Interviewer: The target is a bacterial Immunity protein 45 domain-containing protein, possibly just one domain of it: MKKLLDYHGDLKRGMVLRLPGAYPHEEYVDLMLVELPGGDRRFGLLVATGHKAGLVLVKLPQEAELAGASGISREWVVDNWNRWIYETCRAEEVYLIENYSVPQPVKAT

The starting nanobody, numbered sequentially like the target, is: QLQLVESGGGLVQAGGSMRLSCAASRNFHTYERGWHRQAPGKQRELVAKIYLDDTHYADSVKGRFTISRDNTKNTVYLQMNSLKVEDTAVYYCAALQFLDDEYYWGQGTQVTVSS

In silico complex, binder last:
Amino acid sequence: MKKLLDYHGDLKRGMVLRLPGAYPHEEYVDLMLVELPGGDRRFGLLVATGHKAGLVLVKLPQEAELAGASGISREWVVDNWNRWIYETCRAEEVYLIENYSVPQPVKAT
Amino acid sequence: QLQLVESGGGLVQAGGSMRLSCAASRNFHTYERGWHRQAPGKQRELVAKIYLDDTHYADSVKGRFTISRDNTKNTVYLQMNSLKVEDTAVYYCAALQFLDDEYYWGQGTQVTVSS
């Protein structure tokens, strides 16, 4: 898990932004970058954990999109974090998870 | 702190139209935004709300009122058509930050519908 500020690639569908939550709720909140078919905006952030899991927090503007709909500009997210995404923490407090881990199935014996 | 300022209220004849505006001190496009109203001696009630592209209206205003937004101006609107005397109330802009469960309210604007 790497700080968003230390990541120098593009943001891709399925990557997760981990940020501090606000009291009295969960300590960390995970936002997954998701694709939103059928509209003018191709990408959004889905709340993946905590008491708001399943909520689409924001549909990202087309100016954040990379050419060919390949993902989202990491620089745009850093520069627009407080204005567009979440004002309660700063971009410096955000971590990136490139490959979200899932529990393994319990094997029957 | 998010600050909300309503404008556009006043006196209007029944059957008339009026548009309310709510300007935010910063971008609030990730908030659920809405209008509530409070008539004298009554409880504050939801009129309309918008979250992303989804809108919801109180039954008493459906077909007459339209909520809309302009994210480039940090503004949400309430277009009120076919106004009735019972629409007389103080109208409040509200914004809910879902991640924090935090509500913000404007000061309110008076709408008076005369017969």

Designer: Every structure and outcome here comes from computational prediction, with no measurement of binding behind it.

Interviewer: The first step is Y51L, in CDR2. The binder's Y51 rests against target L55 and hydrogen-bonds to the backbone of target V56. What happens?

Designer: The edit is predicted to be harmful, so the starting design remains the parent, the best so far. The variant has no reliable placement on the target. Leucine may miss the ring, the hydrogen-bond donor, or both.

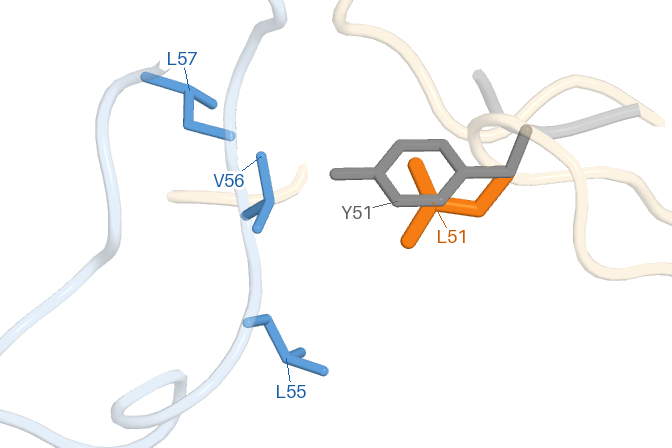
Y51L beside target L55, V56 and L57, with the old side chain gray, the new one orange and the target's residues blue. Each close-up shows one of several predicted models, with close polar atoms joined by dashes; the text follows the consensus of the predictions, so the two can differ.

Interviewer: What about Q97N/L99Y, in CDR3? Both old residues touch target Y86, and L99 also meets target L57.

Designer: Together they are predicted to diminish binding, and the parent stays. The pose is uncertain. A shorter reach at 97 or extra bulk at 99 could be responsible.

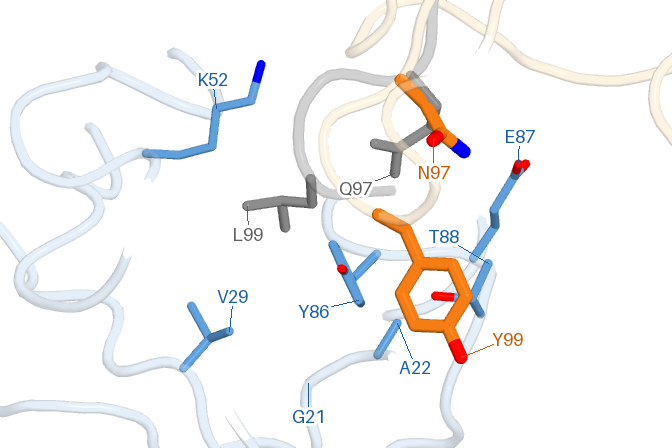
Q97N/L99Y with nearby target residues, including Y86, E87 and T88.

Interviewer: Y51F/L99R changes the tyrosine at target L55 and V56, and the leucine at target L57 and Y86. How does it fare?

Designer: It is predicted to be very harmful and is dropped. No trustworthy pose emerges. Losing a hydroxyl and putting a charge among hydrophobic residues are both plausible costs, but this pair cannot separate them.

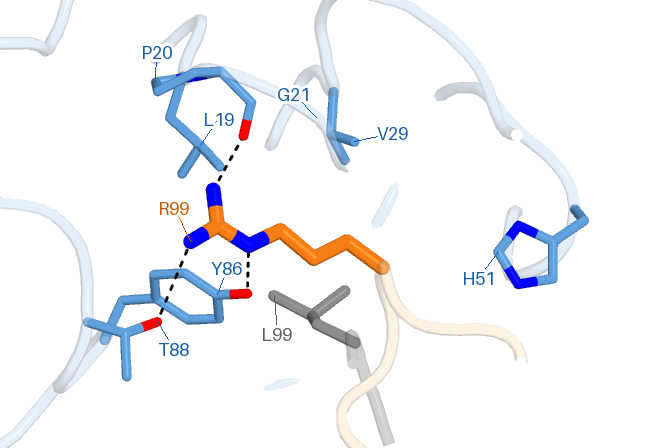
L99R among target residues including L19, V29 and Y86.

Interviewer: And Y31F/D101G? In CDR1, Y31 lies against target E87 and hydrogen-bonds to it. In CDR3, D101 hydrogen-bonds to target H25 and H51 and forms a salt bridge with target K52.

Designer: Binding is predicted to diminish sharply, so neither is kept. The binder cannot be placed with confidence. Both edits remove polar groups, and glycine may also loosen the loop, but neither can be singled out.

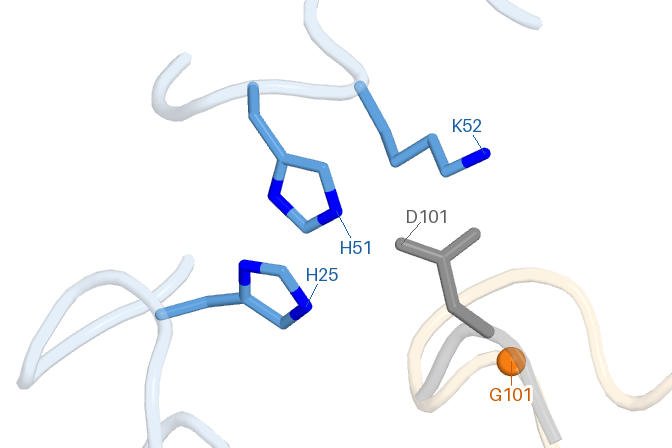
D101G with target H25, H51 and K52.

Interviewer: E102R reverses the charge of a CDR3 residue that has no stable contact with the target. Does it matter?

Designer: It is predicted to be helpful and enters the parent. The arginine makes no lasting contact either, though binder R26 gains a hydrogen bond to the backbone of target N82. The local contacts don't explain the gain.

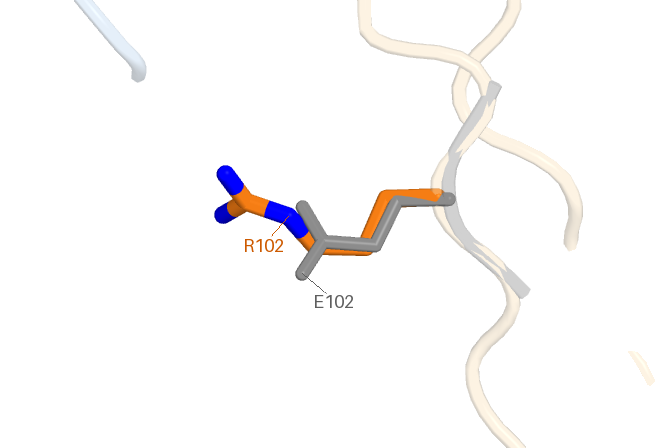
E102R, with no target residue close enough to draw.

Interviewer: What does Y51H do, in place of the tyrosine that meets target L55 and the backbone of V56?

Designer: It is predicted to be harmless, about level with the parent, which keeps tyrosine. Histidine only grazes target V56 and L57, while binder F98 gains a backbone hydrogen bond to target K52 and contact with target L57. These gains may offset the looser fit.

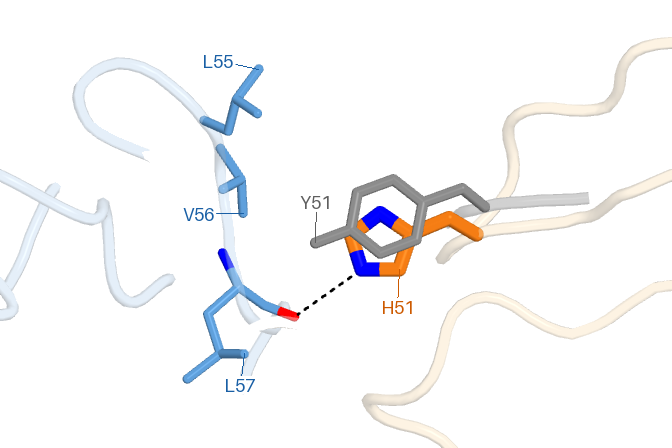
Y51H beside target L55, V56 and L57.

Interviewer: In CDR1, H29 leans on target W84. How about H29E?

Designer: This is predicted to boost binding and is carried forward. Glutamate keeps the W84 contact and adds a salt bridge to target R41. Other contacts shift too, but that charge pairing is the likely benefit.

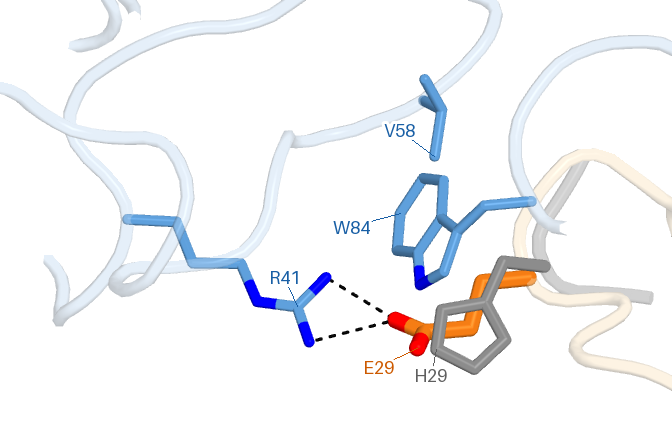
H29E with target R41, V58 and W84.

Interviewer: L52M alters a CDR2 leucine that sits against target V56 and V58. What follows?

Designer: The prediction is that it is very harmful, so leucine stays. Methionine keeps both contacts and reaches target K59, but among other shifts, binder T30 loses its packing and hydrogen bond with target I85. The longer side chain may disturb how the neighboring CDR1 sits.

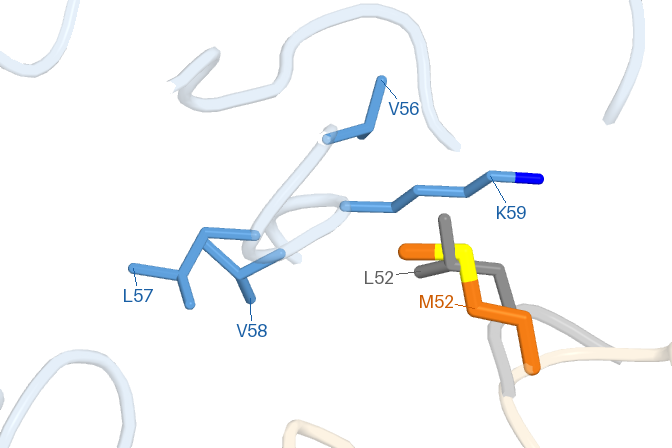
L52M alongside target V56, L57, V58 and K59.

Interviewer: Now Y51H/F98I. Both old residues touch target L55. Y51 also bonds to the backbone of target V56, and F98, in CDR3, bonds through its own backbone to target K52.

Designer: The pair is predicted to be helpful and gives the new parent. Binder H51 contacts target L55 and L57 and hydrogen-bonds to the L57 backbone. I98 keeps the backbone bond and nestles against target K52, L55 and L57. Since Y51H alone changed little in an earlier parent, the gain may come from isoleucine or from how the two fit together.

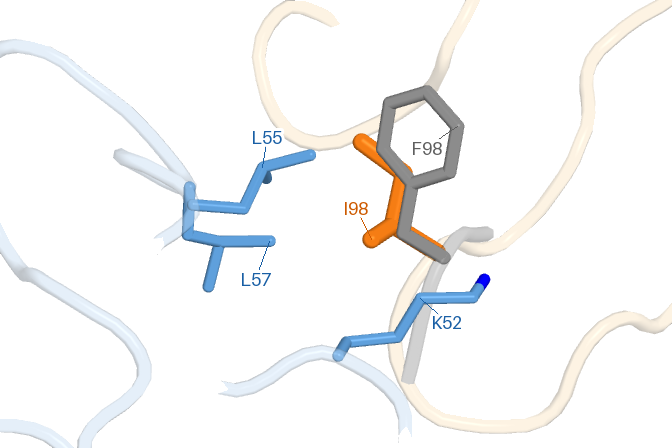
F98I with target K52, L55 and L57.

Interviewer: N27, in CDR1, touches target W84. What does N27Y bring?

Designer: It is predicted to diminish binding and is set aside. Tyrosine still meets W84. Binder Q97 gains a hydrogen bond to target E87, while binder I98 loses contact with target L57. Perhaps accommodating the ring shifts the binder.

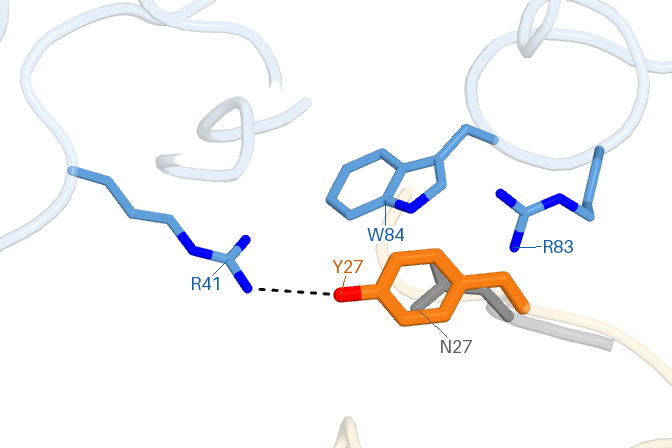
N27Y near target R41, R83 and W84.

Interviewer: E29N replaces the glutamate that pairs with target R41 and touches target W84. What is the result?

Designer: A harmful one, by prediction, so E29 remains. Asparagine retains W84 but loses the salt bridge. Binder D53 gains one with target K59, which apparently does not make up for it.

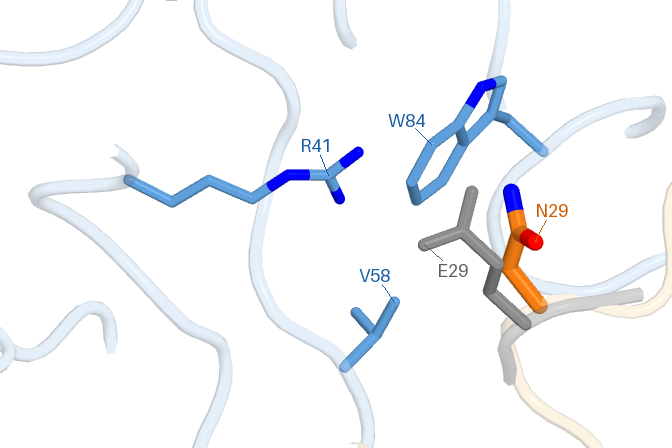
E29N with target R41, V58 and W84.

Interviewer: And E29H/D100S? E29 has those same partners, while D100 in CDR3 only brushes target A22, H25, Y86 and T88.

Designer: This step is predicted to diminish binding, leaving the parent unchanged. Histidine keeps W84 without the bridge to target R41, serine makes only glancing contacts, and binder R26 loses its salt bridge to target E87. The lost charge at 29 is a likely contributor, though D100S may share the cost.

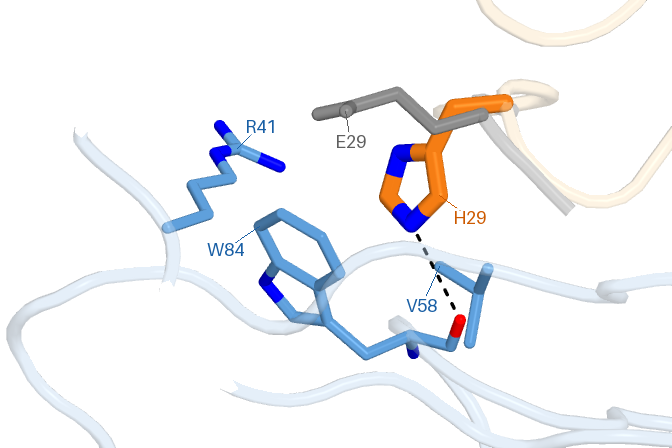
E29H beside target R41, V58 and W84.

Interviewer: Y31M removes the tyrosine that hydrogen-bonds to target E87. How does that go?

Designer: It is predicted to boost binding, and M31 joins the parent. Methionine hardly reaches E87, but binder Q97 now hydrogen-bonds to that glutamate and binder Y104 settles against it. Removing the ring may let CDR3 engage this target loop better, even though binder D101 loses its bond to target H51.

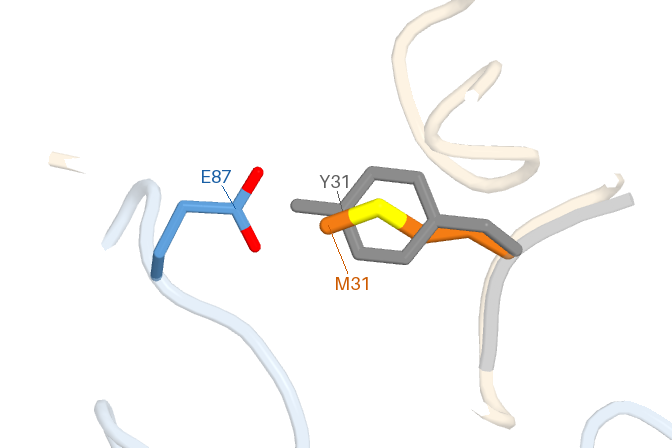
Y31M next to target E87.

Interviewer: What about L52F, at the leucine lying on target V56 and V58?

Designer: Phenylalanine is predicted to be harmful and is not kept. It touches target V56 and K59 but leaves V58, and binder T30 loses its hold on target L57 and I85. As with methionine, a larger residue here seems to unseat T30.

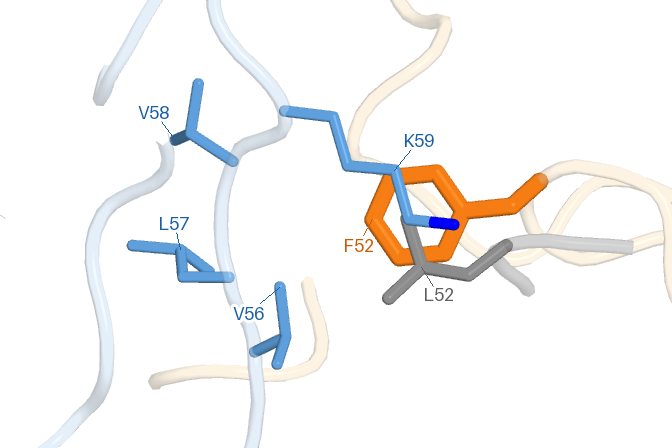
L52F alongside target V56, L57, V58 and K59.

Interviewer: Take E29H by itself, at the glutamate contacting target R41 and W84. What happens?

Designer: It is predicted to diminish binding greatly, so glutamate stays. Histidine touches W84, but the salt bridge goes, and binder R26 and N27 lose contacts with target R83 and W84, respectively. This suggests that the charge pair anchors that stretch of CDR1.

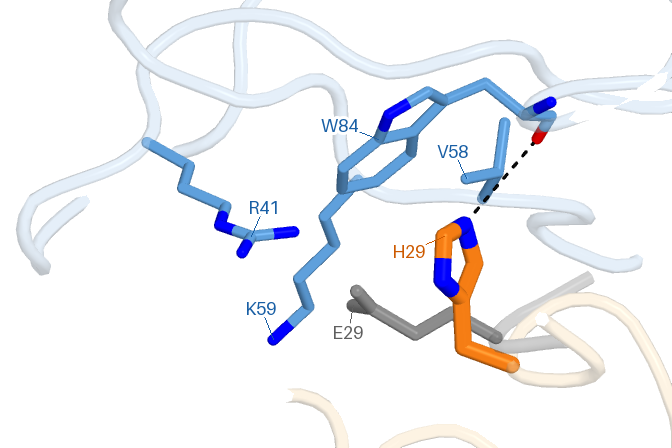
E29H with target R41, V58, K59 and W84.

Interviewer: How does N27Y fare in the present parent, where the asparagine still rests on target W84?

Designer: Here it is predicted to be very harmful, and N27 is retained. Tyrosine touches target R83 as well as W84, so the contacts don't explain the drop. Both attempts suggest that a large ring suits this position poorly.

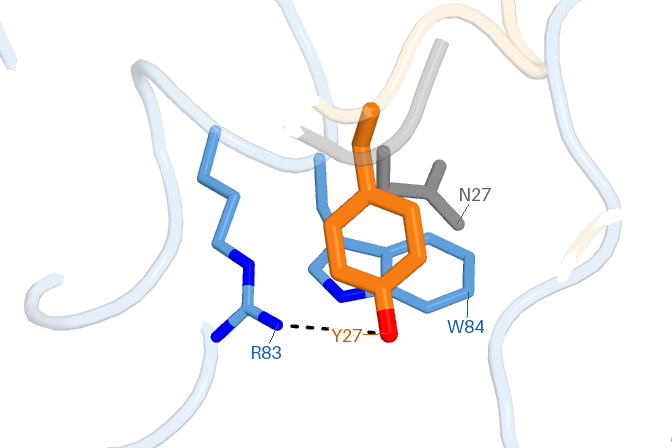
N27Y beside target R83 and W84.

Interviewer: Q97N shortens the glutamine that lies against target Y86 and hydrogen-bonds to target E87. What is the effect?

Designer: Binding is predicted to diminish, so the parent stands. Asparagine keeps Y86 but loses the bond to E87, probably because its amide falls short. Binder D100 also loses its hydrogen bond to target Y86.

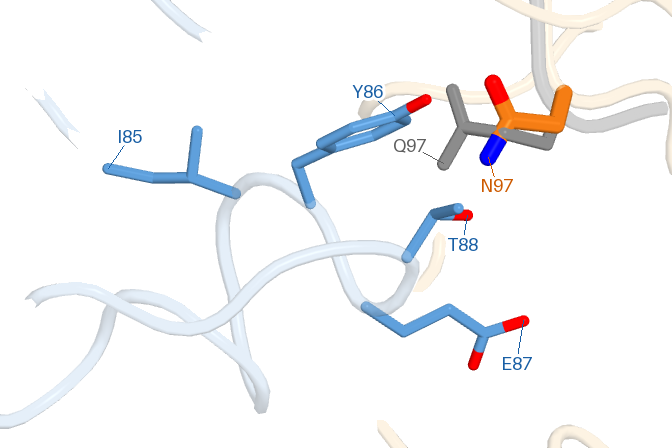
Q97N with target I85, Y86, E87 and T88.

Interviewer: Which design comes out best overall?

Designer: The one carrying H29E/Y31M/Y51H/F98I/E102R. Together these edits are predicted to boost binding greatly over the start, and the interface is modelled with confidence. Its sequence is: QLQLVESGGGLVQAGGSMRLSCAASRNFETMERGWHRQAPGKQRELVAKIHLDDTHYADSVKGRFTISRDNTKNTVYLQMNSLKVEDTAVYYCAALQILDDRYYWGQGTQVTVSS

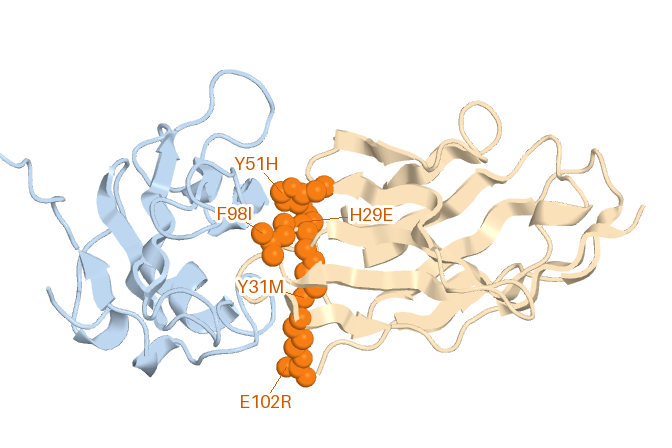
The whole final complex, with the target pale blue, the binder pale orange and the side chains that differ from the start as orange spheres.

Interviewer: So what does this target want from a binder?

Designer: The predictions favor a closely fitted hydrophobic center with matched charges around it. Over target L55 to V58, they favor histidine at binder position 51 together with isoleucine at 98, and leucine at 52. A ring that can donate a hydrogen bond seems to suit 51. Binder T30 links this patch to target I85, and binder L99 sits against target L31, L57 and Y86, though neither is edited alone.

Among the polar positions, the clearest preference is glutamate at 29, facing target R41. Target E87 is met by binder R26, Y104 and Q97, where glutamine's length appears to matter, while methionine is favored over tyrosine at nearby 31. Binder D100 bonds to target Y86 and T88, and binder D101 to target H25 and K52, but their individual worth is not isolated. Arginine is favored at 102 without a clear structural reason.

The predictions argue against losing the negative charge at 29, enlarging 52, shortening 97, or placing tyrosine at 27 or leucine at 51. They also show that a side chain can touch more of the target while the design as a whole fares worse.